The target is COP9 signalosome complex subunit 8 from Eumalacostraca, possibly just one domain of it.

Target sequence: MAEVDYNKLGEELEKQELDAPNGVPPAHVYEQLLTIYLLQNDLTAAKFLWKRIPSSTKSATPELAHIWEVGQHLWQRDLPAVYTALAHEWSPTVKEIMKALHEHVRNRAVELVGRAYTSIRADDFAQLVGMSVEEAVTLARGHGWGYDEPTCMILPVPKTPQPHAPTPSEEQLRRLADYVSFLEN

Starting minibinder: MSEREREREREKEEIREMFVRQIERIKEEAKKNPGISEEEVFQAAKLFRNIYDILLLLIDDDQ

Predicted starting complex, target first:
């Protein structure tokens, strides 16, 4: 299936926000952009966006608070709470982006477990990937990991780590730090 | 809405108006110089949005 380019969509939404009359775009711009920042794991950009959304827009658009709840749990690295918040019935505006976010969170959890554990209890792994124990064991086997049935332990196989690329907001914050230093003088 | 929240929202509105004016100035300056691309205008506007975000952080008491 062709992959949607959420980075391009995010930039288009940023342009719409920057071009908005009086600096306040339609609510769907905020909804989609906030969700895309979460998908990109750019929690700094998500937090800044949440802070700049006017209170009137937040009051008129309850979906924004539901999206930000996911972001708050991601900030806290509380994966079970993230999966609970993702179970919300999303509007069509963000539904497909939220499906992608759910998969992305799960995939990052699997990668973390594969790097961090030589063994992990199946019920603990199930909580980290937001699945039933049976589904989590099936997922682990699909990744080529072992399962020791007498102990109920999943046995991850280490993967080559992927290098971290800077997020867009990390680059912008670096530039802003220079500007703020200039203003203090 | 509490009185403190109303004052905070008023401050955010003032900063938003300042930000909108800076975006308009960037766009007008780009019209005077045909060598400035739309992408360069967009990137400059994002830098000013970063300043706006920092000012909002200071208002919200960094909690």
């Amino acid at each position: 299936m062709a992959e949607v380019d959420y980075n391009k969509l995010g930039e288009e939404l940023e342009k719409q926000e920057l071009d908005a009359p009086n600096g306040v775009p339609p609510a769907h711009v905020y909804e989609q952009l906030l969700t895309i920042y979460l998908l990109q794991n750019d929690l700094t950009a998500a937090k800044f966006l949440w802070k700049r959304i006017p209170s009137s827009t937040k009051s008129a658009t309850p979906e924004l608070a539901h999206i930000w709840e996911v972001g708050q749990h991601l900030w806290q690295r509380d994966l079970p709470a993230v999966y609970t918040a993702l179970a919300h019935e999303w509007s069509p505006t963000v539904k497909e982006i939220m499906k992608a976010l759910h998969e992305h969170v799960r995939n990052r959890a699997v990668e973390l477990v594969g790097r961090a554990y030589t063994s992990i209890r199946a019920d603990d792994f199930a909580q980290l990937v937001g699945m039933s124990v049976e589904e989590a064991v099936t997922l682990a086997r699909g990744h080529g990991w072992g399962y020791d049935e007498p102990t109920c332990m999943i046995l991850p196989v280490p993967k080559t780590p992927q290098p971290h690329a800077p997020t867009p907001s990390e680059e912008q914050l670096r530039r802003l730090a220079d500007y703020v230093s200039f203003l203090e003088n | 809405m509490s009185e403190r929240e109303r004052e905070r929202e008023r401050e955010k509105e003032e900063i938003r108006e300042m930000f909108v004016r800076q975006i308009e100035r960037i766009k007008e300056e780009a019209k005077k110089n045909p060598g400035i691309s739309e992408e360069e205008v967009f990137q400059a506007a994002k830098l000013f949005r970063n300043i706006y975000d920092i000012l909002l952080l200071l208002i919200d008491d960094d909690q």

Nothing was measured in a lab: the structures were predicted, and each effect was judged by the prediction's interface score.

The first mutant combined D53L and L56W in the binder's second helix. Asp53 had rested against the target's Phe48 and formed a salt bridge with its Arg52, which the binder's Leu56 also touched. The mutant ranked far lower than the starting design and could not be placed reliably on the target. Removing a polar partner for Arg52 or crowding it with tryptophan could each be responsible.

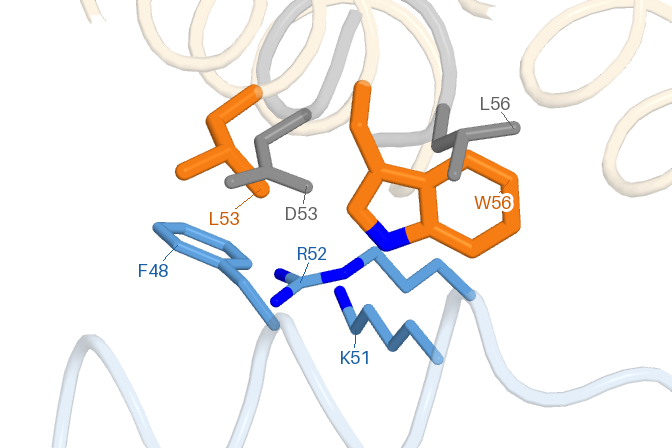
D53L and L56W beside the target's Phe48, Lys51 and Arg52, with old side chains in gray, new ones in orange and target residues in blue. These views use one predicted model apiece and draw its polar contacts as dashes; the text goes by what most predictions agree on, which may be fewer bonds.

Next came I23T and F42Y. Ile23, in the first helix, only grazed the target's Leu18, while Phe42, in the second, lay across Glu14, Lys15 and Leu18. This was a poorer predicted binder. Thr23 still grazed Leu18, but Tyr42 no longer packed against Glu14, and the binder's Lys46 lost its salt bridge to that residue. The added hydroxyl may fit this patch badly.

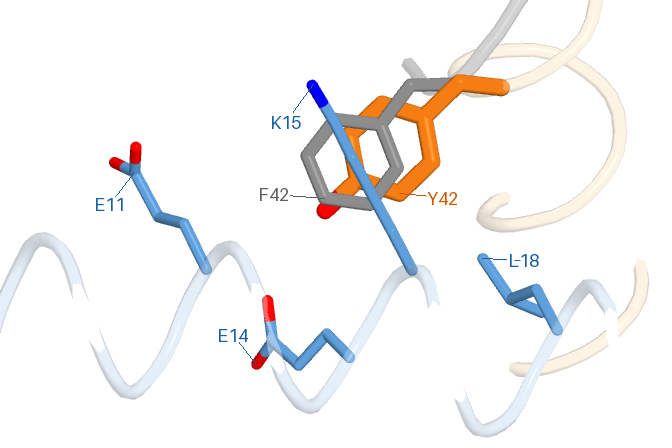
F42Y with the target's Glu11, Glu14, Lys15 and Leu18.

M1K and L56K changed the binder's first residue, which just brushed the target's Ser55, and the leucine lying against Arg52. By the score, the result was far inferior, with no dependable binding mode. A lysine at 56 would bring positive charge close to the target's Lys51 and Arg52, so repulsion is a plausible cause.

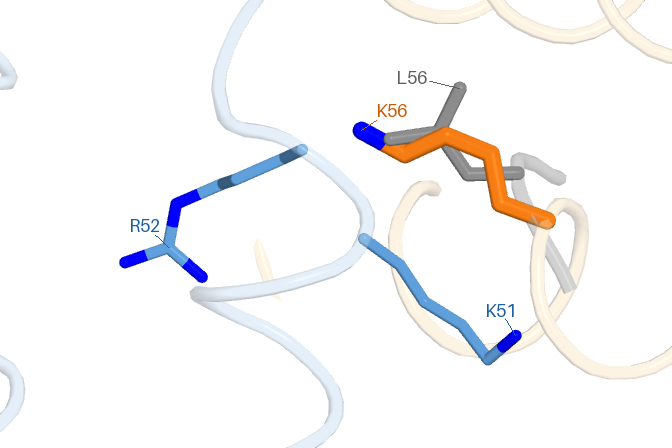
L56K near the target's Lys51 and Arg52.

The fourth mutant paired A45Q with D53S. Ala45 sat against the target's Leu18, and Asp53 met Phe48 and Arg52. It ranked far higher and became the best design so far, so both substitutions were carried forward. Gln45 kept the Leu18 contact, while Ser53 stayed on Phe48 and traded the salt bridge for a hydrogen bond to Arg52. Elsewhere, the binder's Ile23, Arg49 and Asn50 gained packing against Leu18, Glu14 and Phe48 respectively, though its Glu9 and Phe19 lost contacts. A smaller residue at 53 may let the helix settle closer, but the credit belongs to the pair.

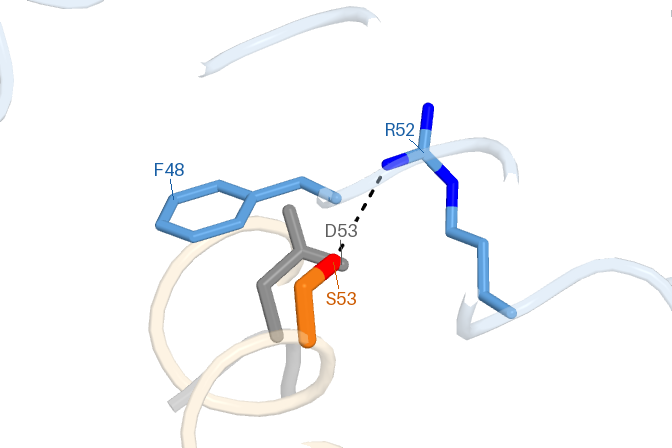
D53S with the target's Phe48 and Arg52.

K46Q and Y52D replaced a lysine that formed a salt bridge with the target's Glu14 and a tyrosine that lay against its Arg52. Together they were predicted to be very harmful, leaving the binder's position uncertain. Glutamine cannot preserve the charge pair, and aspartate, although it could attract arginine, lacks a broad ring for it to lean on.

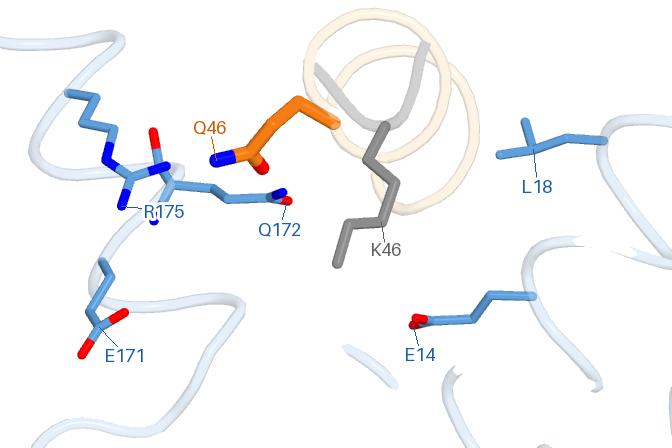
K46Q, laid onto the earlier design's pose, with the target's Glu14, Leu18, Glu171, Gln172 and Arg175.

F42L and L56V shrank two hydrophobic side chains. Phe42 now spanned the target's Glu11, Glu14, Lys15 and Leu18, and Leu56 still touched Arg52. The mutant ranked lower than the best design so far. Leu42 packed only against Lys15, Val56 shifted to Lys51, and the binder's Arg49 lost a hydrogen bond to the target's Tyr37. A few contacts appeared elsewhere, but apparently did not make up for these losses.

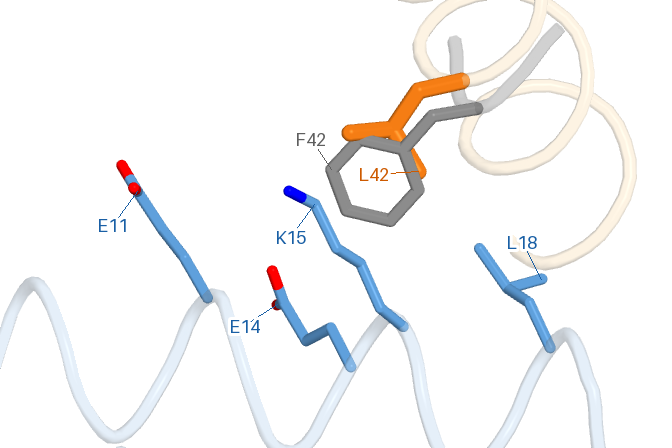
F42L with the target's Glu11, Glu14, Lys15 and Leu18.

In the mutant with I23V and G35N, the old isoleucine had rested on the target's Leu18, and the glycine, in a loop, had no lasting target contact. The pair was predicted to be harmless, with no real gain, and was not kept. Val23 still reached Leu18 and Asn35 found no steady partner, which may be why so little changed.

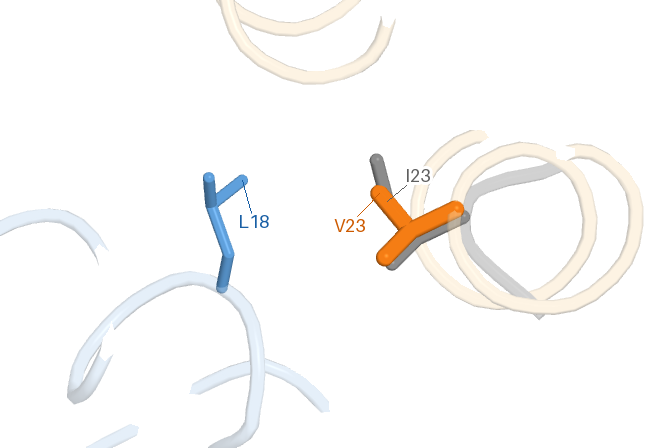
I23V beside the target's Leu18.

Q45A and R49K came next. Gln45 touched the target's Leu18. Arg49 formed salt bridges with Glu14 and Glu17, hydrogen-bonded to Tyr37, and packed against Glu14, Leu18 and even the like-charged Arg52. The mutant was a much poorer predicted binder, and no reliable complex emerged. Lysine keeps the charge but probably cannot serve as many partners as arginine's flat guanidinium group. The return to alanine at 45 may also have contributed.

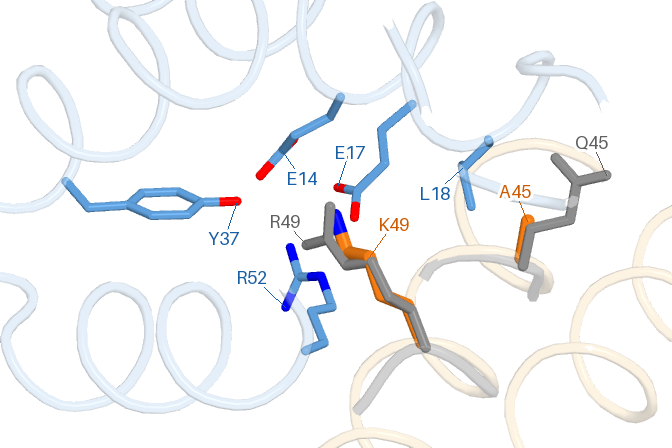
R49K and Q45A with the target's Glu14, Glu17, Leu18, Tyr37 and Arg52.

V20T and N50S altered a valine touching Asn22 in a target loop and an asparagine lying against the target's Phe48. This mutant ranked far lower. Thr20 retained its contact, while Ser50 left Phe48 and hydrogen-bonded to Gln172. Losing packing on Phe48 may have mattered, but the contacts do not fully explain so large a drop.

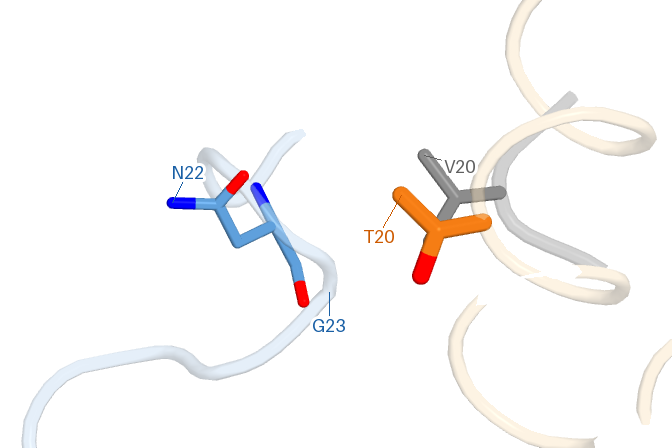
V20T beside the target's Asn22 and Gly23.

F42L was then combined with I54V. Phe42 covered the target's surface from Glu11 to Leu18, and Ile54 touched Phe48. The combination was inferior by the score. Val54 stayed on Phe48, but Leu42 merely skimmed Leu18, and the binder's Arg49 again lost its bond to Tyr37. Seeing this in both F42L mutants suggests that the phenyl ring helps hold the neighbouring interactions in place.

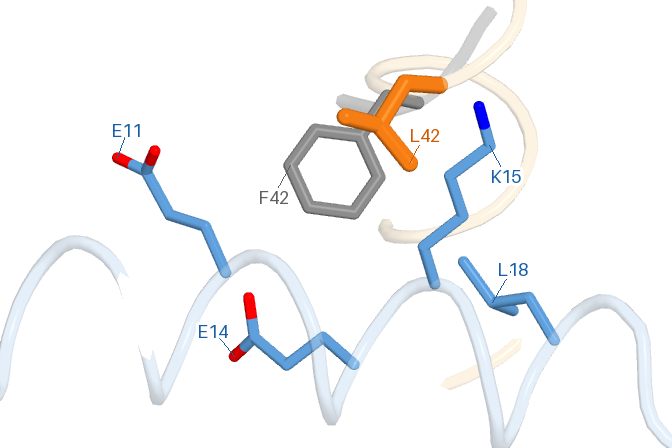
F42L near the target's Glu11, Glu14, Lys15 and Leu18.

R16E and R49M replaced two arginines. Arg16 only brushed the target's Asn22 and Val24, whereas Arg49 bonded with Glu14, Glu17 and Tyr37. The change was predicted to be very harmful, and the binder had no trustworthy placement. Methionine offers length but cannot form salt bridges, making position 49 the likelier culprit.

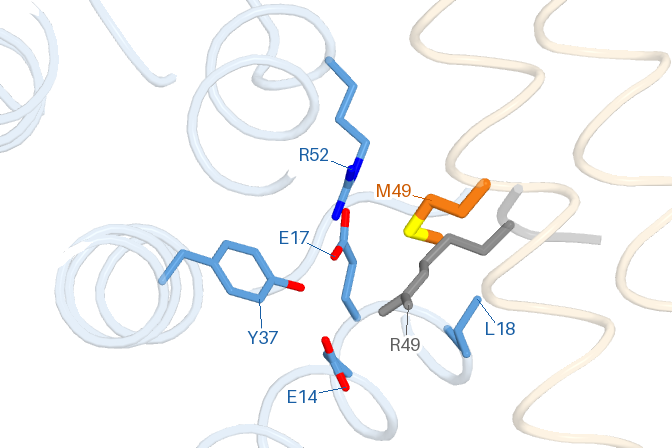
R49M with the target's Glu14, Glu17, Leu18, Tyr37 and Arg52.

K46Y and N50Q changed the binder residues that paired with Glu14 and rested on Phe48, respectively. The mutant ranked far lower, with no convincing docked arrangement. Tyrosine, like glutamine before it, gives up the positive charge at 46, and a longer side chain at 50 may be hard to accommodate.

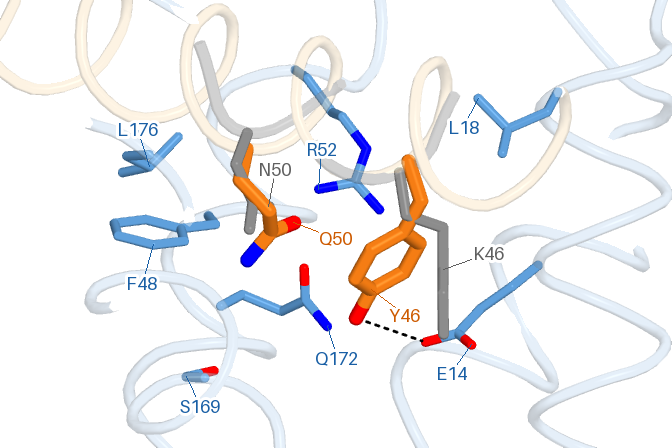
K46Y and N50Q with the target's Glu14, Leu18, Phe48, Arg52, Ser169, Gln172 and Leu176.

L57I and D61N lay near the end of the second helix. Leu57 touched the target's Lys51, and Asp61 had no steady partner. This was a better predicted binder, and it became the best design so far, with both substitutions retained. Ile57 reached Phe48 as well as Lys51, while Asn61 made no lasting contact. The extra hydrophobic packing is the likely benefit, although neither substitution was tested alone.

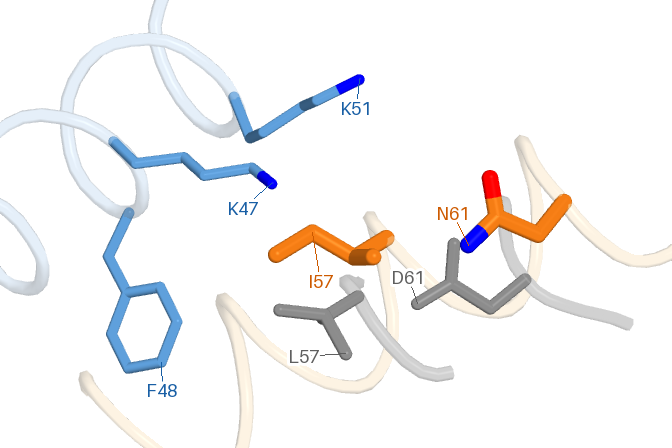
L57I and D61N with the target's Lys47, Phe48 and Lys51.

R16L and I51P followed. Arg16 now lay against the target's Val24, and Ile51 had no consistent target contact. The mutant was far inferior by the score, and its position on the target was unresolved. Proline lacks the backbone hydrogen a helix needs, so it may have distorted the helix carrying most of the interface.

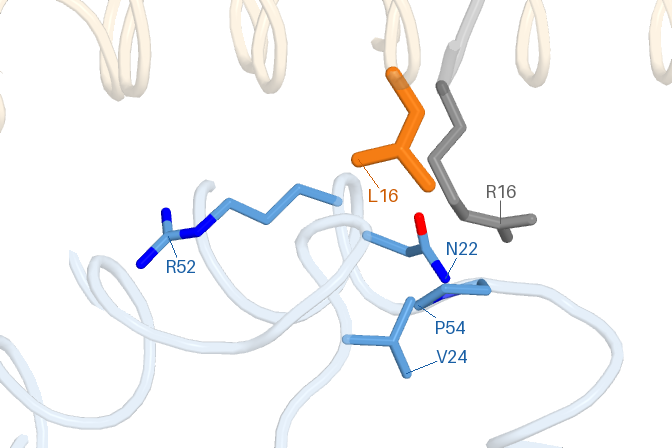
R16L with the target's Asn22, Val24, Arg52 and Pro54.

R49Y and N50L replaced the arginine bonded to the target's Glu14, Glu17 and Tyr37, and the asparagine on its Phe48. The mutant ranked far lower. Tyr49 packed against Glu17, Leu18 and Arg52, and Leu50 stayed on Phe48, but both salt bridges and the Tyr37 hydrogen bond vanished. The binder's Phe42 also lost touch with Glu11. Packing alone seems unable to replace that polar network.

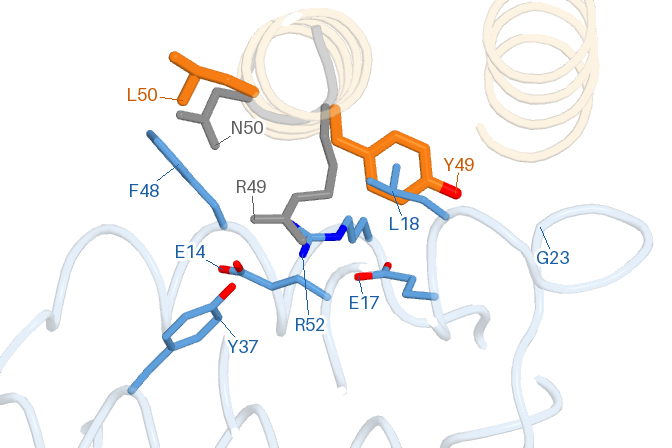
R49Y and N50L with the target's Glu14, Glu17, Leu18, Gly23, Tyr37, Phe48 and Arg52.

The best design overall carried A45Q, D53S, L57I and D61N. It ranked far higher than the start and had a confidently predicted interface.

Final sequence: MSEREREREREKEEIREMFVRQIERIKEEAKKNPGISEEEVFQAQKLFRNIYSILLILIDNDQ

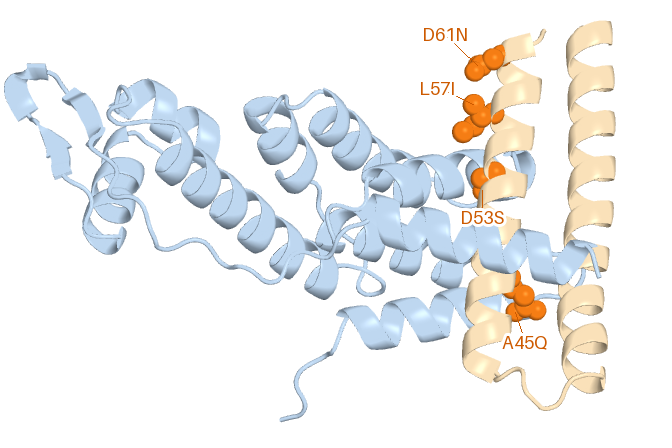
The final complex, with the target in pale blue, the binder in pale orange and the side chains that differ from the start as orange spheres.

For this target, the predictions favor a binder whose second helix spans two patches, though the paired substitutions leave individual roles inferred. At the acidic patch around the target's Leu18, they favor phenylalanine at binder position 42 for broad packing, glutamine at 45 against Leu18, lysine at 46 for Glu14, and arginine at 49 for Glu14, Glu17 and Tyr37. The first helix adds a hydrophobic contact from position 23 and a salt bridge from Lys27 to the target's Asp19.

Around the target's Phe48, Lys51 and Arg52, they favor compact polar residues at binder positions 50 and 53 (asparagine and serine), tyrosine at 52, aliphatic side chains at 54, 56 and 57, and aspartate at 60 to pair with Lys51. They argue against replacing Arg49, even with lysine, swapping out Phe42 or Asn50, removing the charge at 46, putting tryptophan or lysine at 56, and placing proline within the binding helix.